# Editing a nanobody against V-type proton ATPase subunit E

The target was V-type proton ATPase subunit E from Bacillota: MKGTEKIIAHIRADGDAEAKKIIDAASKQAEEKRAESFKAALSEYEKLMQAGNAECEDILSGSRRIAEMEAKKSVLSVKQEMISAAFDAAREEIVNMPRDKYTQFLARMAAEAAVSGMEEIVLNARDKAEVGKAVCKAANELLSAKGTPGKLTVSEETADISGGVIVRFGGIETNCSIDALIRQRRSGLSTEVAAALFE

The starting nanobody, numbered sequentially rather than by an antibody scheme, was: QVQLQESGGGLVQPGGSLRLSCTASESILSFDALGWYRQISGKERELVARIHTADGRTDYSDSVKGRFTITRDNTKNTVYLQMNSLKRGDTAVYYCNALLPGPFNEISIWGQGTQVTVSS

Modelled complex:
């Protein structure tokens, strides 16, 4: 190597050293930018995953509340059906009691509802035919015993009732039907009937 | 003894209107409900409209919904039935009814009835 070759080699080495510095700096910047982009992508991924998980939890929570509400409605529906069946069974038992007992039952209801003692007794068609005269006679005896005129009469009209009696005079009607009794007592007795049926 | 006095019945043409009034002999706030029933010739008496005194809730039969309106005036002890768009099938005797509370029974007070006739 002669003097000119040594000078060329020195100039090339300086150029190579400067090029390496530029390349190393660019590589470092590229690495830093790649790391920064990966960090940003990971952060965005985590945000999307958290938002998705929150949405899933909201959907599940909403579905759970709906399912719980529907289950409560179903339990209440079954309880109401059982309470209705209990009242239906009680109605059937009352209307099918021995005729002498049923006659006394109706007579007591009529006598308790009568005010003037001249009221008209209204029955369903079956009860009118089977026990109507006996009910009226027994009710009048009860009224007379307590000092009220015993002048009740059996109506020619019948009522669409399961059983019991309607007592009317002038413009006043006292509905002592089993159907009316159940209507008046159902809300007050539903809690007691539910307790007896379920514990 | 409580009495109900009805008024406002009469003859009207199809599509016409009538207003029935029912005045009680005492405060209507003492009743559980007041309303109107009708008896079409040859049929059983049926509910037309009822107003509950505690909350003012109204009940109407399906055949009169949208045509009849029940209202009350507590200061006059009166309930009204405004009957619009009357049809021939509305021809009946209309009765005022009041319900009283009873421990073992339902006590109804009825008016004398007022005739409504829809005819041309």
């Amino acid at each position: 190597m002669k003097g000119t070759e040594k000078i060329i080699a020195h100039i090339r080495a300086d150029g190579d050293a400067e090029a390496k510095k530029i390349i190393d700096a660019a590589s470092k910047q590229a690495e830093e930018k790649r790391a920064e982009s990966f960090k940003a992508a990971l952060s965005e991924y985590e945000k999307l995953m958290q938002a998705g998980n929150a949405e899933c939890e909201d959907i599940l929570s909403g579905s759970r509340r709906i399912a719980e509400m529907e289950a409560k409605k179903s339990v209440l529906s079954v309880k109401q059906e059982m309470i209705s069946a209990a009242f239906d069974a009680a109605r059937e038992e009352i209307v099918n009691m021995p005729r002498d007992k049923y006659t006394q039952f109706l007579a007591r209801m009529a006598a308790e509802a009568a005010v003037s003692g001249m009221e008209e007794i209204v029955l369903n068609a079956r009860d009118k035919a089977e026990v109507g005269k006996a009910v009226c006679k027994a009710a009048n005896e009860l009224l007379s015993a307590k000092g009220t005129p015993g002048k009740l009469t059996v109506s020619e009209e019948t009522a669409d009732i399961s059983g019991g009696v309607i007592v009317r005079f002038g413009g006043i009607e006292t509905n002592c039907s089993i159907d009316a009794l159940i209507r008046q007592r159902r809300s007050g007795l539903s809690t007691e009937v539910a307790a007896a049926l379920f514990e | 003894q409580v009495q109900l006095q009805e008024s406002g019945g009469g003859l009207v043409q199809p599509g016409g209107s009538l207003r029935l009034s029912c005045t009680a002999s005492e405060s209507i706030l003492s009743f559980d409900a007041l309303g109107w029933y009708r008896q079409i010739s040859g049929k059983e008496r049926e509910l037309v409209a009822r107003i509950h005194t505690a909350d003012g809730r109204t009940d109407y039969s399906d055949s009169v919904k949208g045509r009849f309106t029940i209202t009350r005036d507590n200061t006059k002890n009166t309930v009204y039935l405004q009957m619009n768009s009357l049809k021939r099938g509305d021809t009946a005797v209309y009765y005022c009814n009041a319900l009283l509370p009873g421990p073992f029974n339902e006590i109804s007070i009825w008016g004398q009835g007022t005739q409504v006739t829809v005819s041309s």

All structures and outcomes below were computed predictions, and none was measured in an experiment.

## Round 1: Binder position 102

With threonine in place of Gly102, recognition of the target was predicted to continue essentially unaltered. This glycine, in the binder's CDR3 loop, only grazed the target's Gln184, and threonine did the same. A small side chain apparently fitted here without adding anything useful. The starting design remained the baseline.

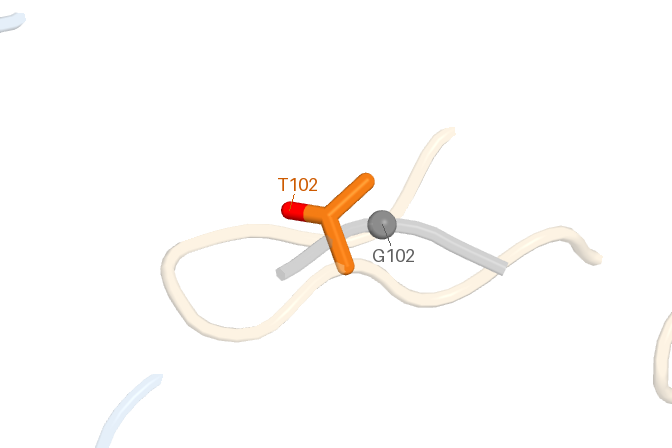
Threonine in place of Gly102, with the old residue gray and the new one orange; target residues, blue in the close-ups, were too distant to be drawn here. These views use one predicted model apiece and draw its polar contacts as dashes; a bond that most other predictions lack is treated as absent in the text.

## Round 2: Binder position 103

With glutamine in place of Pro103 in CDR3, the target was expected to find the binder a tighter partner. Proline had made a backbone hydrogen bond to the target's Arg185, whereas glutamine only brushed that residue and Gln184.

The gains lay nearby. The binder's Phe104 now packed against the target's Leu181, and its Glu106 gained a hydrogen bond to the target's Gln184, although its Asn105 lost a backbone bond to that glutamine. Removing the rigid proline ring may have let the loop settle better against the helix. This variant became the baseline.

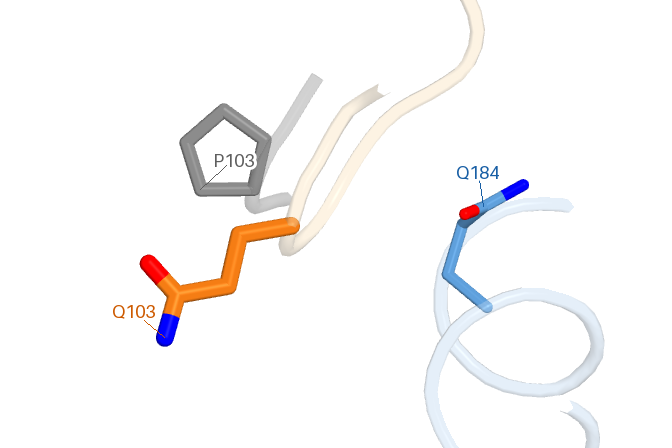
Glutamine in place of Pro103, beside the target's Gln184.

## Round 3: Binder position 108

Aspartate in place of Ser108 was predicted to be neutral for binding. This CDR3 position paired with the target's strand residue Glu173 through a main-chain hydrogen bond, which survived the edit. Aspartate also brought a negative charge close to that glutamate, at no evident cost, perhaps because the pairing depended little on the side chain. The edit was not kept.

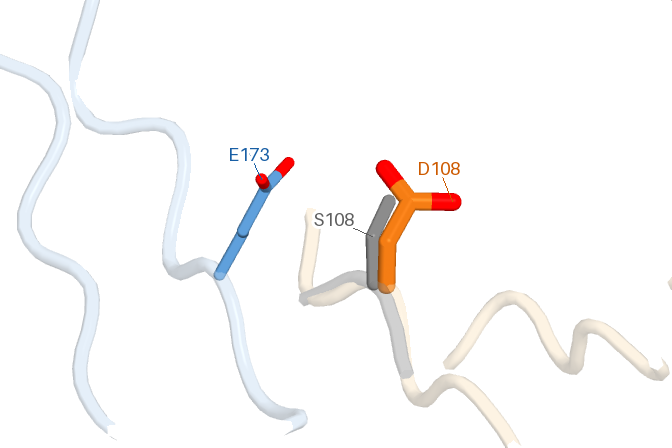
Aspartate in place of Ser108, beside the target's Glu173.

## Round 4: Binder position 102

Isoleucine in place of Gly102 was modelled as a strongly affinity-reducing edit. Glycine had lain at the edge of the target's Gln184, but the variant could not be placed reliably on the target, so no new contacts could be read. Threonine, also branched at its beta carbon, had been tolerated. Isoleucine's greater bulk or lack of polarity may have mattered, as may the new glutamine next door. The baseline stood.

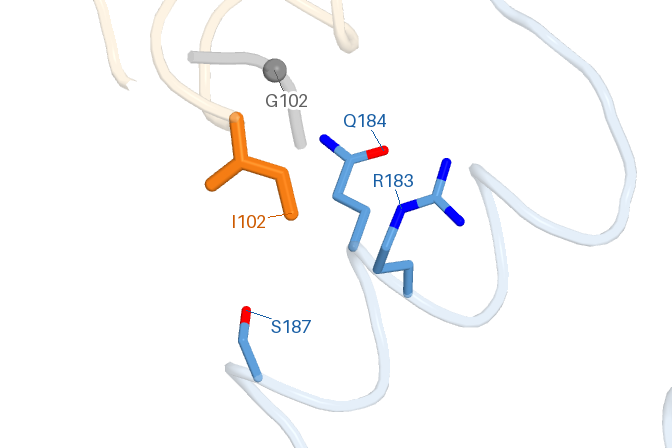
Isoleucine in place of Gly102, with the target's Arg183, Gln184 and Ser187.

## Round 5: Binder positions 105 and 106

The model suggested that threonine in place of Asn105, together with asparagine in place of Glu106, greatly hindered recognition. In CDR3, Asn105 had rested against the target's Thr174 and Cys176, while threonine found no lasting contact. Asparagine at 106 kept the main-chain bond to the target's Asn175 and still lay against Gln184. It lost the salt bridge to Arg183, the hydrogen bond to Gln184 and the packing against Ala180.

The binder's Phe104 also left the target's Leu181 and Arg185. New contacts from its framework Glu44 to the target's Thr158 and Ala159 did not compensate. Losing glutamate's charge and reach was a plausible cause, but the two edits could not be separated. Both were dropped.

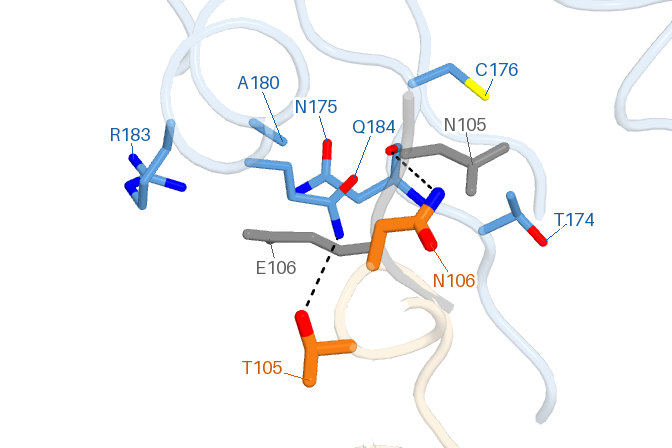
Threonine in place of Asn105 and asparagine in place of Glu106, with the target's Thr174, Asn175, Cys176, Ala180, Arg183 and Gln184.

## Round 6: Binder positions 101 and 108

The variant with alanine in place of Pro101 and asparagine in place of Ser108 performed better than the baseline in the predictions. Proline had made no consistent contact, and alanine just reached the target's Gln184. Asparagine preserved serine's main-chain bond to the target's Glu173. These small differences did not explain the gain. Removing another proline may have relaxed CDR3, but neither edit was tested alone. Both were carried forward.

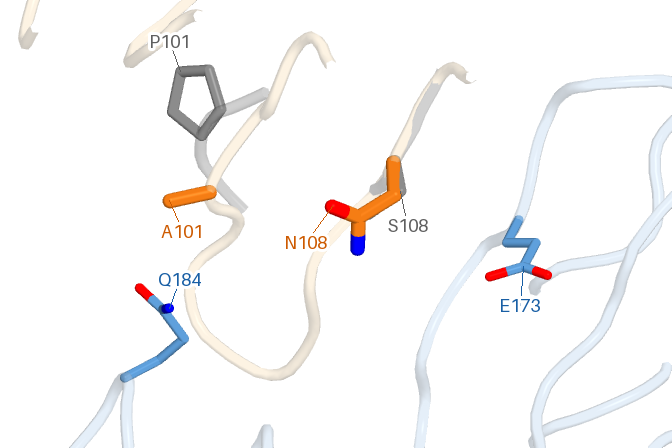
Alanine in place of Pro101 and asparagine in place of Ser108, with the target's Gln184 and Glu173.

## Round 7: Binder position 101

With leucine in place of Ala101, predicted recognition stayed about the same. The longer side chain packed against the target's Gln184, which alanine had only skimmed. However, the binder shifted, and its Glu106 stopped packing against that same residue. One contact seemed to have been traded for another, and alanine was retained.

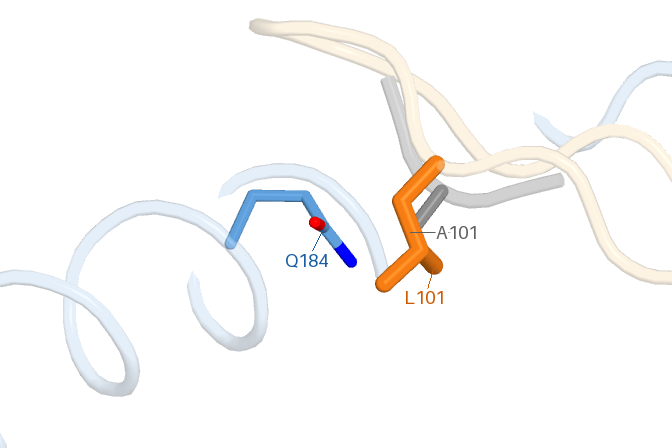
Leucine in place of Ala101, beside the target's Gln184.

## Round 8: Binder positions 101 and 107

Given valine in place of Ala101 and leucine in place of Ile107, the binder was expected to be a far looser partner. Valine settled against the target's Gln184, the binder moved, and its Glu106 lost packing there, much as in round 7. Further along CDR3, Ile107 had sat against the target's Thr174, whereas leucine made only glancing contact with Ile172, Glu173 and Thr174.

Beta-branched isoleucine suits an extended strand, so replacing it may have loosened the pairing, although valine could also have contributed. Neither edit was kept.

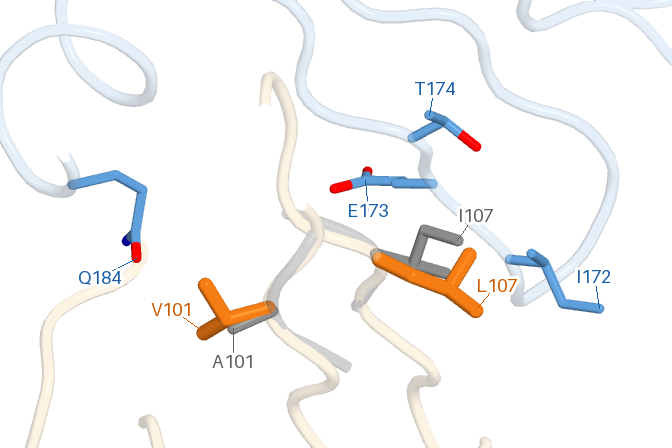
Valine in place of Ala101 and leucine in place of Ile107, with the target's Ile172, Glu173, Thr174 and Gln184.

## Round 9: Binder positions 105 and 109

Aspartate in place of Asn105, combined with arginine in place of Ile109, badly hurt predicted binding. Aspartate kept asparagine's contact with the target's Cys176 but added a charge. Ile109, in CDR3, had packed against the target's Ile172, while arginine merely brushed that residue and Gly171. The lost hydrophobic contact, the cost of stripping water from a new charge, or both could have been responsible. The baseline was unchanged.

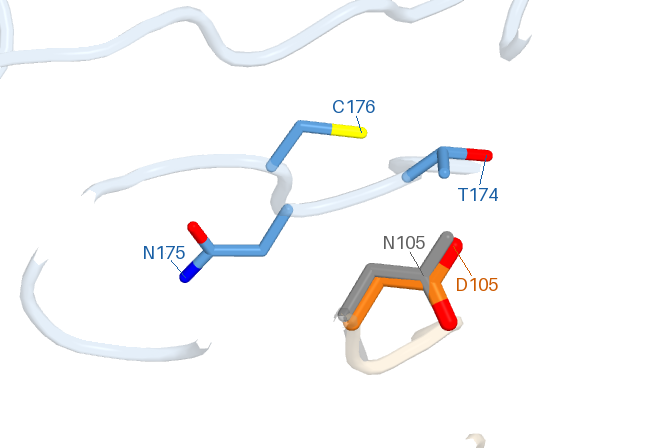
Aspartate in place of Asn105, with the target's Thr174, Asn175 and Cys176.

## Round 10: Binder position 109

Valine in place of Ile109 was computed to be an affinity-neutral edit. Although one carbon smaller, valine is also hydrophobic and beta-branched, and it maintained the packing against the target's Ile172. That carbon therefore appeared dispensable. With nothing gained, isoleucine stayed.

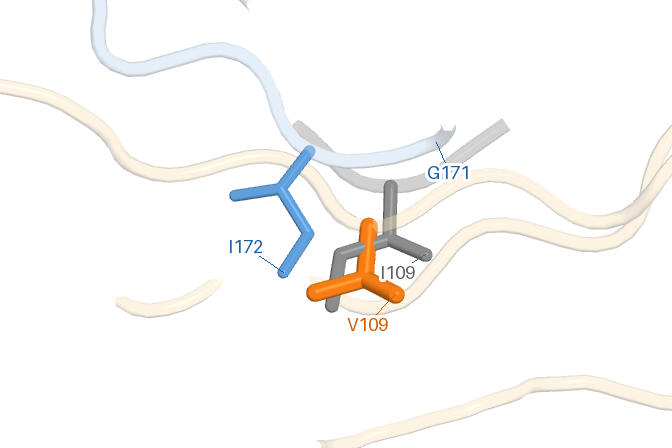
Valine in place of Ile109, with the target's Gly171 and Ile172.

## Round 11: Binder position 105

The model suggested that leucine in place of Asn105 severely hindered recognition. Asparagine had lain against the target's Cys176. In the variant, the binder sat differently and leucine met the target's Gly52 and Cys56 instead.

This single edit showed that the position mattered in its own right. A preference for a compact, neutral amide would also fit the setbacks with threonine and aspartate, though those had come with other edits. Asparagine was retained.

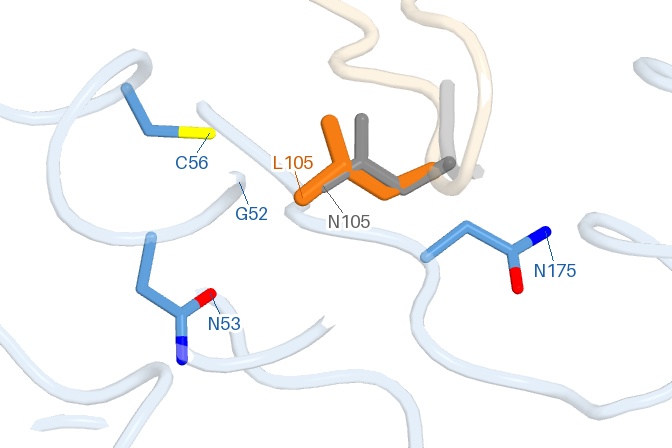
Leucine in place of Asn105, with the old binder laid onto the new pose and the target's Gly52, Asn53, Cys56 and Asn175 drawn.

## Round 12: Binder positions 106 and 108

The variant with asparagine in place of Glu106 and leucine in place of Asn108 was predicted to perform far worse than the baseline. Glu106 had engaged the target's Asn175, Ala180, Arg183 and Gln184, and Asn108 had paired with its Glu173. No dependable arrangement emerged for the variant. A neutral asparagine could not have kept the salt bridge, as in round 5, but leucine's share of the loss was unknown. Both edits were discarded.

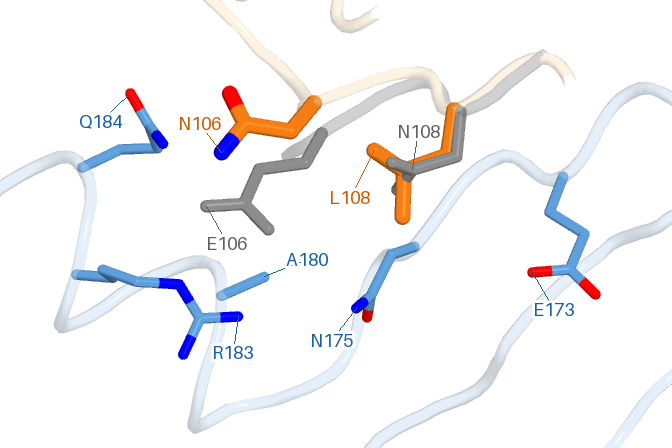
Asparagine in place of Glu106 and leucine in place of Asn108, laid onto the earlier pose, with the target's Glu173, Asn175, Ala180, Arg183 and Gln184.

## Round 13: Binder positions 29 and 99

With serine in place of Leu29 and phenylalanine in place of Leu99, recognition was predicted to improve. Position 29, in CDR1, had no stable target contact before or after. In CDR3, phenylalanine lightly touched the target's Gln184, where leucine had made no regular contact, and the binder's placement shifted. The larger ring may have helped position the loop, but the contacts neither explained the gain nor assigned it to one edit. Both entered the baseline.

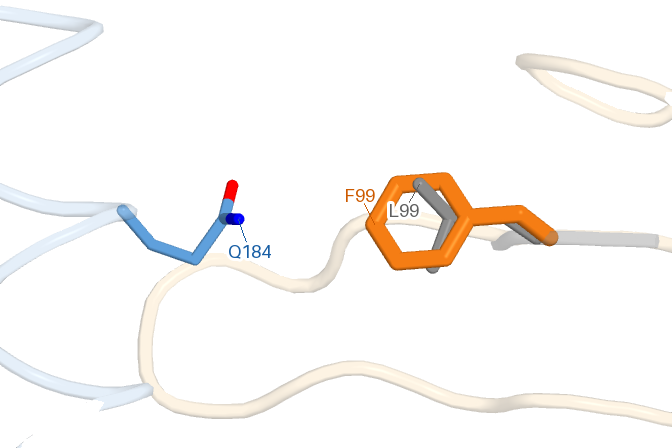
Phenylalanine in place of Leu99, beside the target's Gln184.

## Round 14: Binder positions 106 and 107

With lysine in place of Glu106 and phenylalanine in place of Ile107, the target was expected to find the binder a much looser partner. The model gave no trustworthy complex, leaving only the old contacts to reason from. Lysine would have put a positive charge where glutamate had paired with the target's Arg183, and phenylalanine might have crowded the site where isoleucine met the target's Thr174. Neither edit was carried forward.

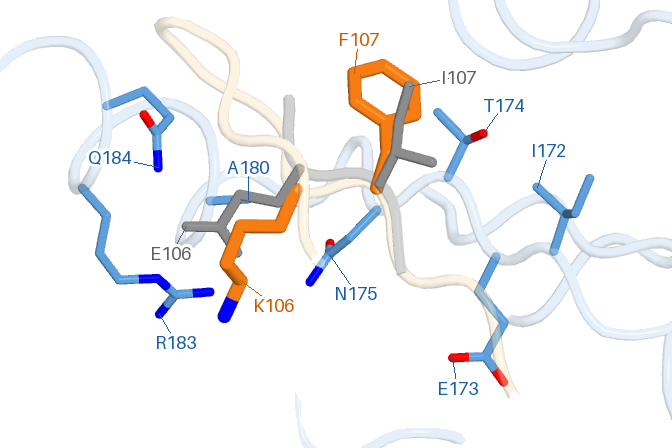
Lysine in place of Glu106 and phenylalanine in place of Ile107, laid onto the earlier pose, with target residues including Thr174, Asn175, Arg183 and Gln184.

## Round 15: Binder positions 99 and 102

Isoleucine in place of Phe99, along with threonine in place of Gly102, greatly hurt modelled binding. Position 99 lost its faint contact with the target's Gln184, while position 102 kept its own. The binder's Glu106 also lost its packing against the target's Ala180 and Gln184 and its hydrogen bond to the latter.

Threonine had been neutral in round 1, which cast suspicion on the loss of phenylalanine as an indirect support for the loop. That test had used a different baseline, however, so the cause remained uncertain. Both edits were set aside.

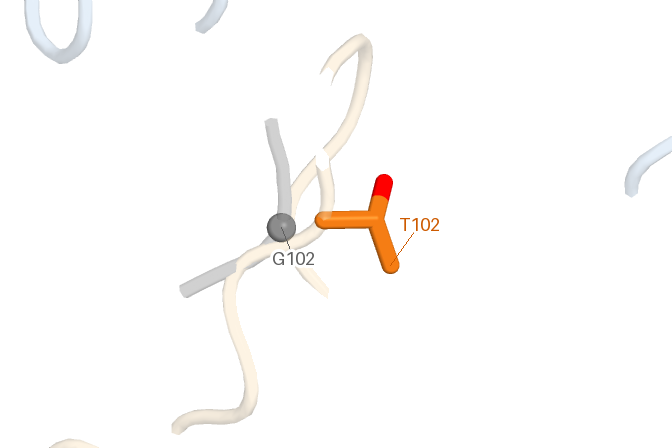
Threonine in place of Gly102, with no target residue near enough to be drawn.

## Round 16: Binder position 103

Tyrosine in place of Gln103 was modelled as an affinity-neutral edit. Glutamine had only skirted the target's Gln184 and Arg185, whereas tyrosine packed against Arg185 and made a backbone hydrogen bond to it. Aromatic rings often sit well against arginine, yet the added contacts brought no clear advantage. Proline had made such a bond too, suggesting that it was not decisive. Glutamine stayed.

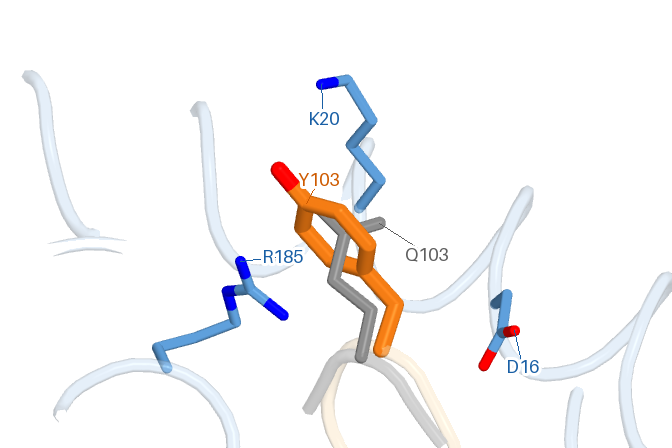
Tyrosine in place of Gln103, with the old binder laid onto the new pose and the target's Asp16, Lys20 and Arg185 drawn.

## The best design and what the target favored

The best design came from round 13 and carried Ser29, Phe99, Ala101, Gln103 and Asn108. It was predicted to be far better than the start, with a confidently modelled interface. Its sequence was: QVQLQESGGGLVQPGGSLRLSCTASESISSFDALGWYRQISGKERELVARIHTADGRTDYSDSVKGRFTITRDNTKNTVYLQMNSLKRGDTAVYYCNAFLAGQFNEINIWGQGTQVTVSS

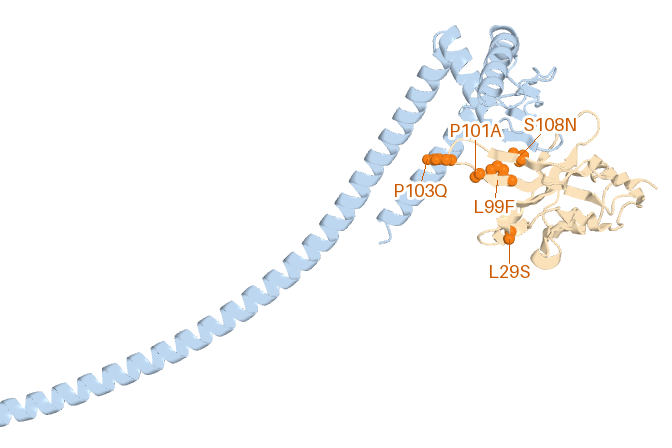
The whole final complex, with the target pale blue, the binder pale orange and the side chains that differ from the start as orange spheres.

The predictions favored a binder that ran alongside the target's strand, with main-chain bonds from its Glu106, Asn108 and framework Trp110 to the target's Asn175, Glu173 and Gly171, respectively. Glutamate at 106 also reached the target's helix at Ala180, Arg183 and Gln184. Every variant lacking it fared far worse, though each carried a second edit.

Around that core, the predictions favored asparagine at 105 against the target's Cys176, isoleucine at 107 against its Thr174, and isoleucine or valine at 109 against its Ile172. The binder's Phe104 and Trp110, never varied, laid aromatic side chains against the target's Arg185 and Glu173. Position 108 accepted several small polar residues.

The predicted gains came with edits mostly at the fringe of the interface, including the replacement of prolines at 101 and 103 and the arrival of phenylalanine at 99. The predictions argued directly against isoleucine at 102 and leucine at 105. On the weaker evidence of paired edits, they also discouraged removing or reversing the charge at 106, adding charge at 105 or 109, and replacing the binder's Ile107 or Phe99.